# Nanobody variants against a 3H domain-containing protein

The starting design was a nanobody (VHH) modelled against a 3H domain-containing protein from Bacillota, of which the target sequence may cover a single domain.

Target: MSMSAAQARRQAVAQALEEAVEPVSAAALAERFSVSRQIIVGDVALLRAGGTDILATPRGYLLGGRGGGVERTVACVHAPEEMERELNAIVDAGGEVVDVIVEHPVYGQLTGLLGVRSRYDVAEFVRRVEEHGARPLSALTGGIHLHTVRCPDEKTFRRVRKSLEAENFLLNM

Starting design: QLQLVESGGGLVQAGGSMRLSCAASRNIDSNIMGWHRQAPGKQRELVAKIEGGSTDAADSVKGRFTISRDNTKNTVYLQMNSLKVEDTAVYYCAAVDLDLLIYYWGQGTQVTVSS

A model of the two together, with the target as the first chain:
């Protein structure tokens, strides 16, 4: 039985995190496996979606323990001008938006760390996009994207999902 | 900010070749660079990308189009060979910045392939 090269790498990433005694950065994993940081961040997102309990911290990734908060992935869709409303719906409900993940047919899986926890963080990110005269990453796919959301507990995550649902930002799959 | 300026477009006969250039206003070593095209009445599509030393191209142009970059000149190229009338489009250079979660594009250059 053969696994794809990407699938084999993802399992090796999980193994590396299992063996680690402290957080491992995306850059460190990218060097170890000779791939881009973007590929590693996408690997981690896919491992989480498949049920692997990986925590994203400012210093890197760890396997999750039994305590603290939860991390969940949501699939979202909205127009670029609705980005601020979407992010605010998450942070106002008590969630942290860890990243944005975009799946593009040719660029592949693109993942960037965001780390917004408050309306202030969201406003600063929106201002930064505007100052660069550029487009937000999610516009590459017509607004379809994933977020990893970190919450203190499952109740908070349910509140985040309800907030996104109320605004019609959730992608039904 | 990053400015991207495409050049090298024009009129070419089917079967011919053309090279597009994309000059960046600053270092692009860490960006994923791509060439997109938009034909009349169609959606914009990515035709080729380069990330570090790795390249890929859309199936419709594989074997005919080659993306490359010269980081000492902050320039990305698209070599287009065996051109077909179907390749007629405005070609746009794009730069993806995953640290800032944004992308840039240029104003585009017209490529017209006549039969």
């Amino acid at each position: 039985m053969s696994m794809s090269a990407a699938q084999a790498r993802r399992q090796a990433v999980a193994q590396a995190l299992e063996e680690a005694v402290e957080p491992v950065s995306a850059a460190a994993l990218a060097e170890r496996f000779s791939v881009s940081r973007q590929i590693i961040v996408g690997d981690v997102a896919l491992l989480r979606a498949g049920g692997t309990d990986i925590l994203a911290t400012p210093r890197g990734y760890l396997l999750g323990g039994r305590g603290g908060g939860v991390e969940r992935t949501v699939a979202c869709v909205h127009a670029p001008e609705e980005m601020e409303r979407e992010l605010n719906a998450i942070v106002d409900a008590g969630g942290e938006v860890v990243d944005v993940i975009v799946e593009h047919p040719v660029y592949g899986q693109l993942t960037g760390l965001l780390g917004v926890r408050s309306r202030y963080d969201v406003a600063e990110f929106v201002r930064r996009v505007e100052e660069h005269g550029a487009r937000p990453l999610s516009a590459l796919t017509g607004g379809i994207h994933l977020h990893t959301v970190r919450c203190p507990d499952e109740k908070t995550f349910r509140r985040v999902r309800k907030s996104l649902e109320a605004e019609n930002f959730l992608l039904n799959m | 900010q990053l400015q991207l300026v495409e050049s090298g477009g024009g009129l070419v006969q089917a079967g011919g070749s053309m090279r597009l250039s994309c000059a960046a206003s600053r270092n692009i070593d860490s960006n994923i660079m791509g060439w997109h095209r938009q034909a009349p009445g169609k959606q914009r599509e990515l035709v080729a990308k380069i990330e570090g030393g790795s390249t890929d191209a859309a199936d419709s142009v594989k074997g005919r189009f080659t993306i490359s970059r010269d980081n000492t000149k902050n320039t990305v190229y698209l070599q287009m060979n065996s051109l077909k009338v179907e390749d007629t489009a405005v070609y746009y250079c794009a730069a993806v910045d995953l640290d800032l979660l944004i992308y840039y594009w240029g104003q585009g250059t017209q490529v017209t392939v006549s039969s």

All structures and binding outcomes here were computed, and none was measured. Numbering runs sequentially along each chain, with no antibody scheme, and residues belong to the binder unless labelled as the target's.

CDR3 lay along the target, with backbone hydrogen bonds from L101 to target L137 and from Y103 to target R135. Nearby, I32, H36, L46, K49 and V96 gathered around Y107 in a target loop. Each variant was compared with the template, meaning the best design so far, initially the starting design.

## CDR3 and the residues around target Y107

The variant combining L101W and Y103Q was predicted to bind worse. L101 had rested against target V100, G112, L114 and F125, and Y103 against target R135, P136, A139 and L140. The new complex could not be modelled reliably. Crowding by tryptophan and loss of the tyrosine ring were both plausible causes.

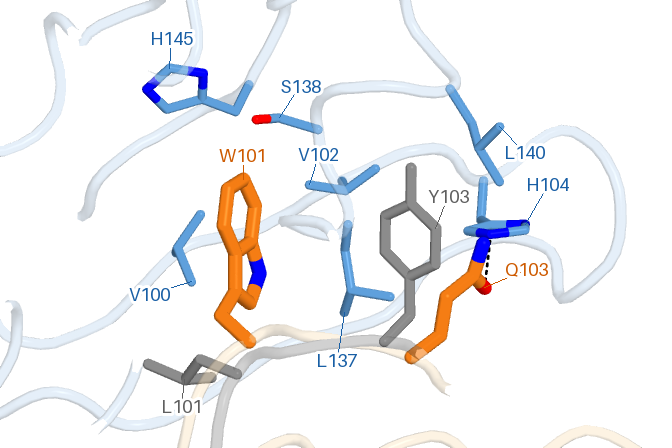
L101W and Y103Q, with old side chains in gray, new ones in orange and target residues, including V100, L137 and L140, in blue. Only one of the repeated predictions is pictured each time, with dashes for its possible hydrogen bonds; the description keeps to bonds found in a majority of the models.

Y103F was predicted to be tolerated, and the template stayed as it was. Phenylalanine kept the same packing and the backbone hydrogen bond to target R135, suggesting that the tyrosine hydroxyl contributed little.

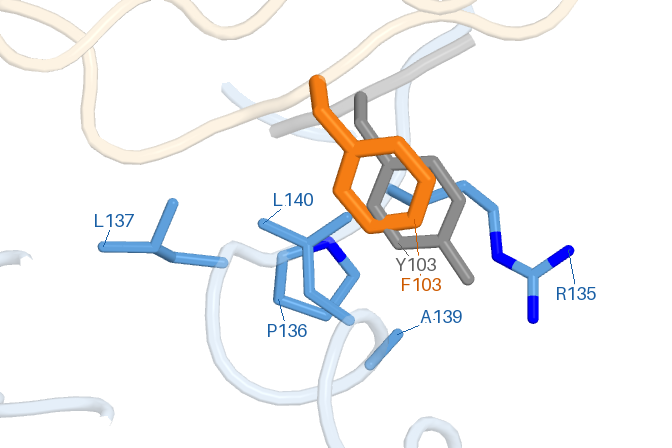
Y103F beside target R135, P136, A139 and L140.

Together, G34I in CDR1 and D56Y in CDR2 ranked worse. G34 had only grazed target Y107, as D56 had target V106. Larger side chains may have lacked room beside this loop, but there was no dependable structure in which to check.

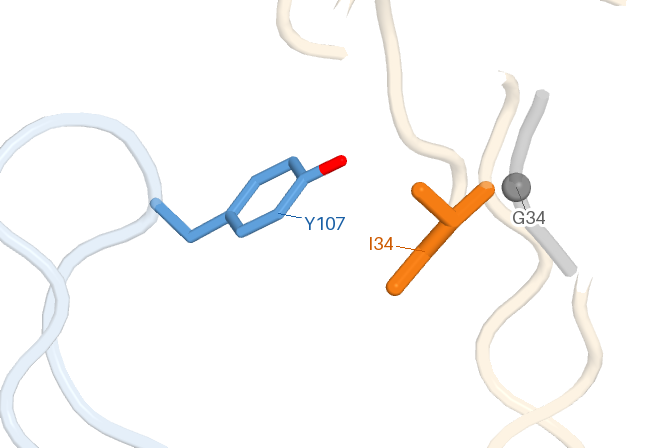
G34I next to target Y107.

Pairing I102E with Y103I was predicted to destabilize the complex. I102 had lain against target V129, H132, A134 and R135. Glutamate may have been costly to bury there, and isoleucine may have replaced the flat ring at 103 poorly. The variant's placement was too uncertain to tell.

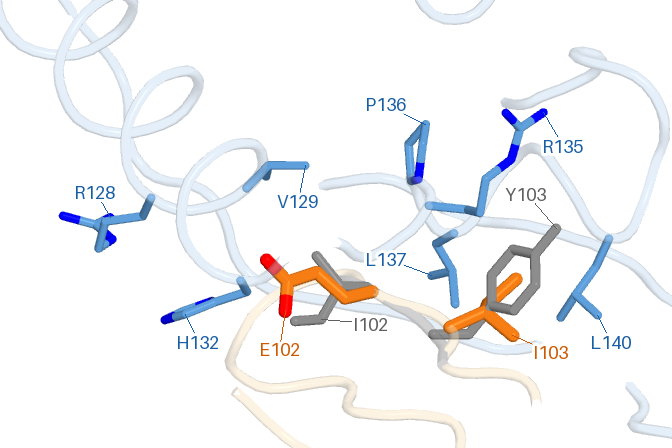
I102E and Y103I near target V129, H132, R135 and L140.

A94W, at the base of CDR3, ranked about level with the template and was not kept. Tryptophan packed against target Y107, which alanine had scarcely reached, while L100 gained contact with target R128 and Y103 with target L137. However, I32 and V96 lost their packing on target Y107, and K49 lost its hydrogen bond to that residue's backbone, so gains and losses may have cancelled.

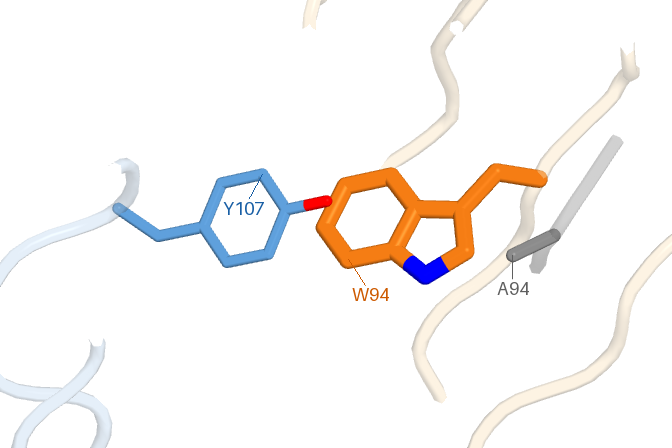
A94W beside target Y107.

With V96G and Y104M, the nanobody was predicted to bind worse. V96 had touched target Y107, and Y104 had covered target H132 and A134. No reliable arrangement emerged for the variant. Glycine removed a side chain and probably loosened the loop, while methionine gave up a rigid ring; either could have mattered.

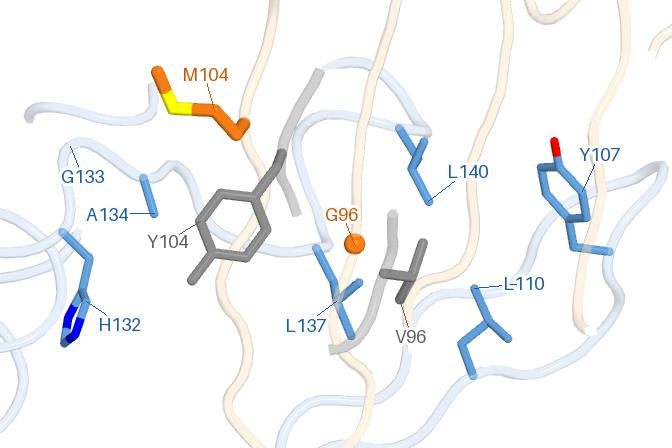
V96G and Y104M with target Y107, H132 and A134 among their surroundings.

The single substitution L101I was predicted to be neutral and was not adopted. Isoleucine retained leucine's contacts and backbone hydrogen bond, and added packing against target L137 to no evident benefit.

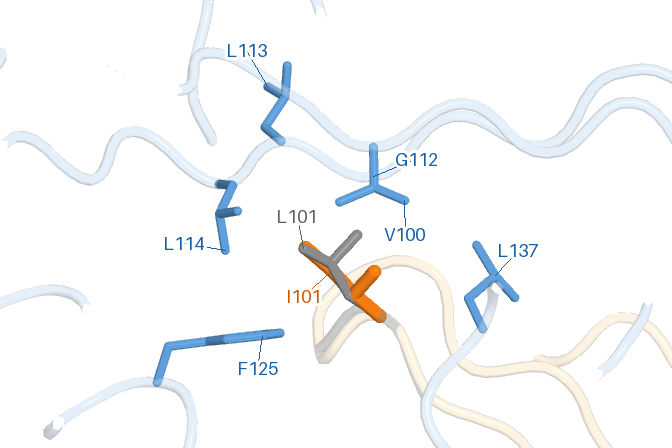
L101I among target V100, G112, L114, F125 and L137.

## The hydrophobic surface around target Y107, L137 and L140

K49Y in CDR2 together with V96I was predicted to be advantageous, and this variant became the template. Y49 still packed against target V106 and Y107, though without lysine's hydrogen bond. I96 kept contact with target Y107 and also reached target L140, while L98 lost contact with target L110. Fuller coverage of a nonpolar surface was a likely explanation, but this comparison could not divide the credit.

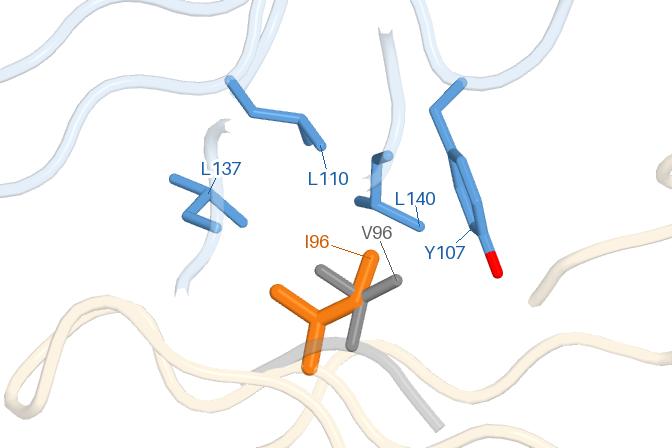
V96I with target Y107, L110, L137 and L140.

Adding I96D and L101W gave a variant that ranked far worse. Its binding geometry was unresolved. Aspartate put a charge where isoleucine had met target Y107 and L140, and carboxylates are costly to remove from water without polar partners. Tryptophan at 101 may also have been too bulky, though it was never tested alone.

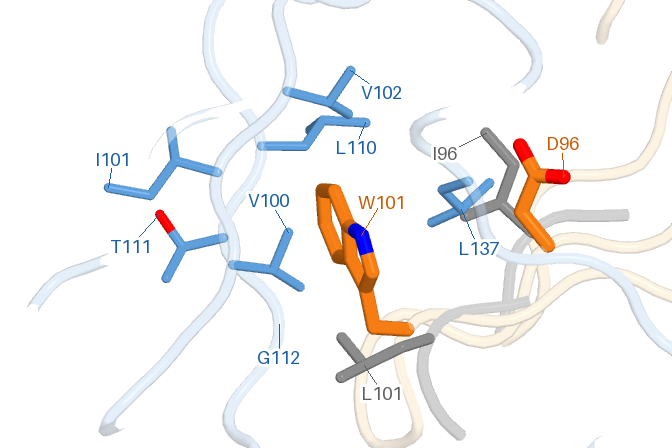
I96D and L101W near target V100, L110, G112 and L137.

I32N with S54G was predicted to be severely damaging. In the template, I32 of CDR1 packed against target Q38 and Y107, whereas S54 of CDR2 made no consistent contact. That pointed to the loss of a hydrophobic side chain at 32, although without a trustworthy model an effect of glycine on CDR2 remained possible.

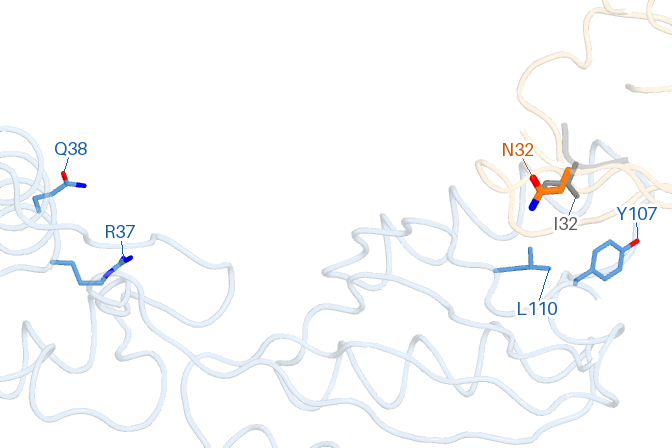
I32N beside target R37, Q38, Y107 and L110.

The combination of L98H and L101I was predicted to bind far worse. L98 had leaned on target L137, and the variant could not be positioned with confidence. Because L101I alone had been neutral in the starting design, the more polar histidine was the likelier cause.

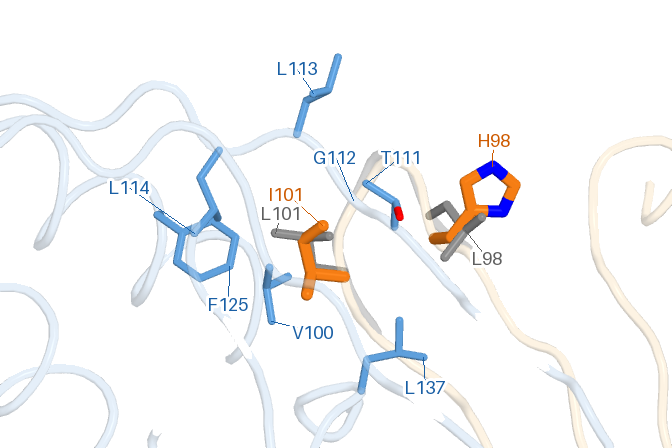
L98H and L101I near target G112, L113, L114, F125 and L137.

A94I plus L101I was predicted to stabilize the complex, and both were carried into the template. Like alanine, I94 only brushed target Y107. I101 again added packing against target L137, and E51 lost a contact with target Q38. The earlier neutral result for L101I hinted at a role for I94 or for the combination, but the contacts did not explain the gain.

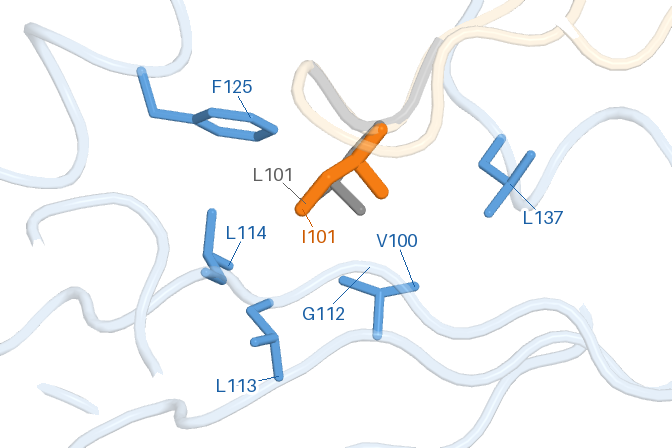
L101I surrounded by target V100, G112, L114, F125 and L137.

Restoring lysine through Y49K, alongside Y103F, ranked worse. Both positions kept their target partners, and lysine did not recover its original hydrogen bond to target Y107. Since Y103F had been tolerated alone, the result suggested that a ring at 49 covered target V106 and Y107 better than a flexible, charged chain.

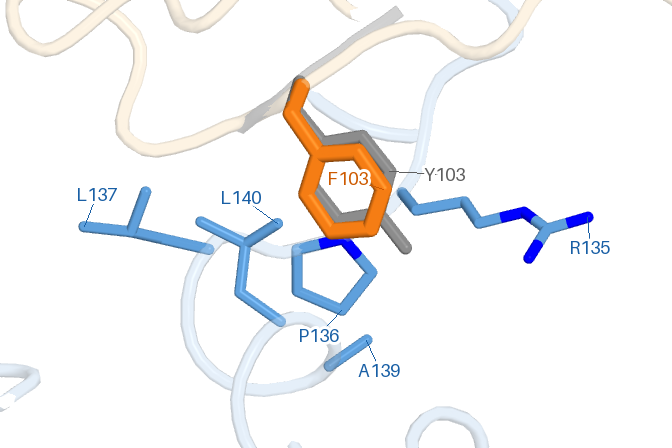
Y103F against target R135, P136, A139 and L140.

On its own, the reversion I96V was predicted to bind worse. Isoleucine had packed against target Y107 and L140, whereas valine merely skimmed these and target L137. This isolated a benefit of isoleucine at 96, probably because its extra carbon spanned the gap to the target.

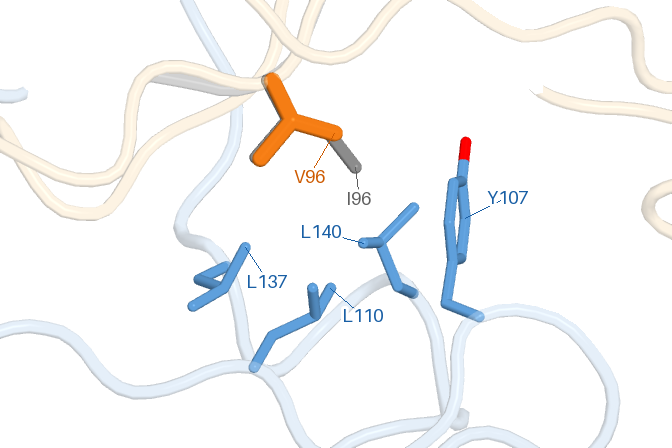
I96V facing target Y107, L110, L137 and L140.

Y49F combined with L98K was predicted to be damaging. F49 kept the contacts with target V106 and Y107. K98 lay against target L110 instead of target L137, which I96 now touched. A charge near these leucines may have been unfavorable, in line with the histidine variant, but loss of the hydroxyl at 49 could not be excluded.

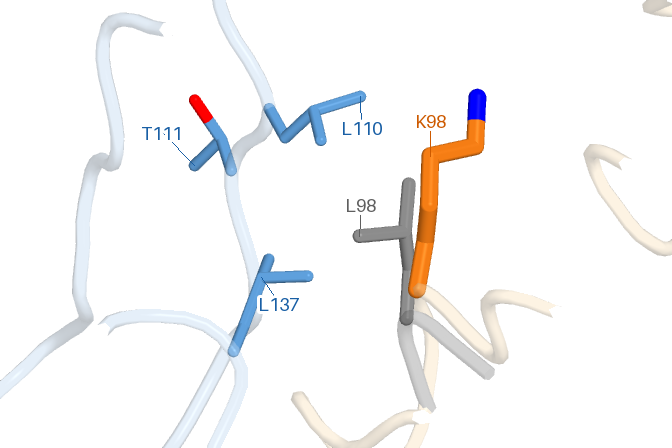
L98K near target L110, T111 and L137.

## CDR3 between the target strand and the R135 loop

I101A was predicted to bind better and entered the template. Alanine gave up packing against target V100 and L137, but still touched target G112, L114 and F125 and kept the backbone hydrogen bond to target L137. L98 gained a backbone hydrogen bond with target strand residue L113, W105 met target R135, and L100 lost contact with target H132. The smaller side chain may have let CDR3 settle close enough to pair with the strand.

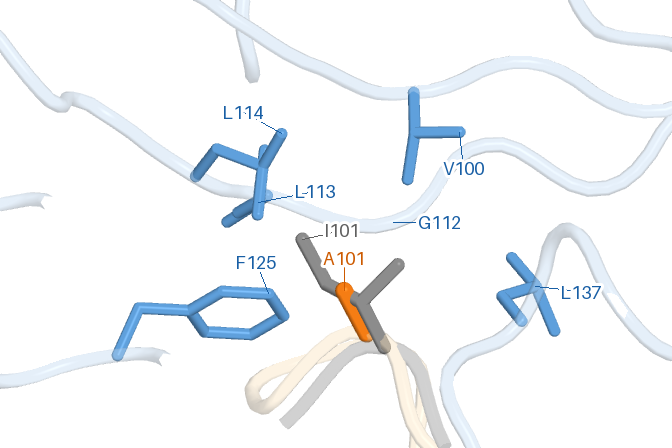
I101A among target V100, G112, L113, L114, F125 and L137.

In this background, Y103F ranked about the same, so tyrosine was retained. Phenylalanine preserved the existing contacts and also touched target L137. The hydroxyl again appeared dispensable.

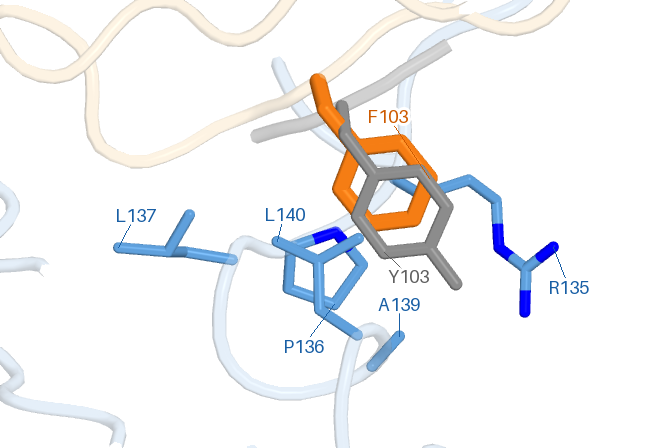
Y103F with target R135, P136, L137, A139 and L140.

## The interface as a whole

The best design carried K49Y, A94I, V96I and L101A relative to the start. It was predicted to bind far better than the starting design, with moderate confidence in the modelled interface.

Final design: QLQLVESGGGLVQAGGSMRLSCAASRNIDSNIMGWHRQAPGKQRELVAYIEGGSTDAADSVKGRFTISRDNTKNTVYLQMNSLKVEDTAVYYCIAIDLDLAIYYWGQGTQVTVSS

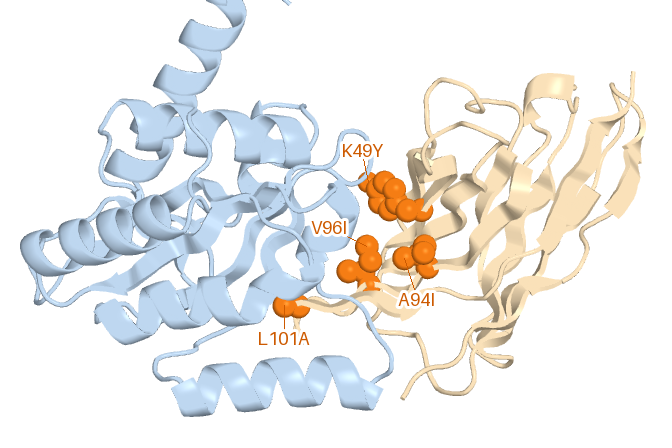
The whole final complex, with the target in pale blue, the binder in pale orange and side chains that differ from the start as orange spheres.

The predictions favored a largely hydrophobic enclosure for target Y107, formed by I32, L46, Y49 and I96, with a hydrogen bond from H36. Isoleucine was preferred to valine at 96, where it also reached target L140. Support for tyrosine over lysine at 49 was less direct, and I94 was favored only as part of a pair.

Along CDR3, the predictions favored backbone hydrogen bonds from positions 98, 101 and 103 to target L113, L137 and R135, respectively. The side chains that suited this arrangement were leucine at 98, a small alanine at 101 and either tyrosine or phenylalanine at 103, with I102 and Y104 adding packing.

Variants ranked worse when they included polar or charged residues at 32, 96, 98 or 102, glycine at 96, tryptophan at 101, nonaromatic residues at 103 or 104, or added bulk at 34 and 56. All of these came in paired substitutions, so each was a tentative thing to avoid, with its individual cost unknown.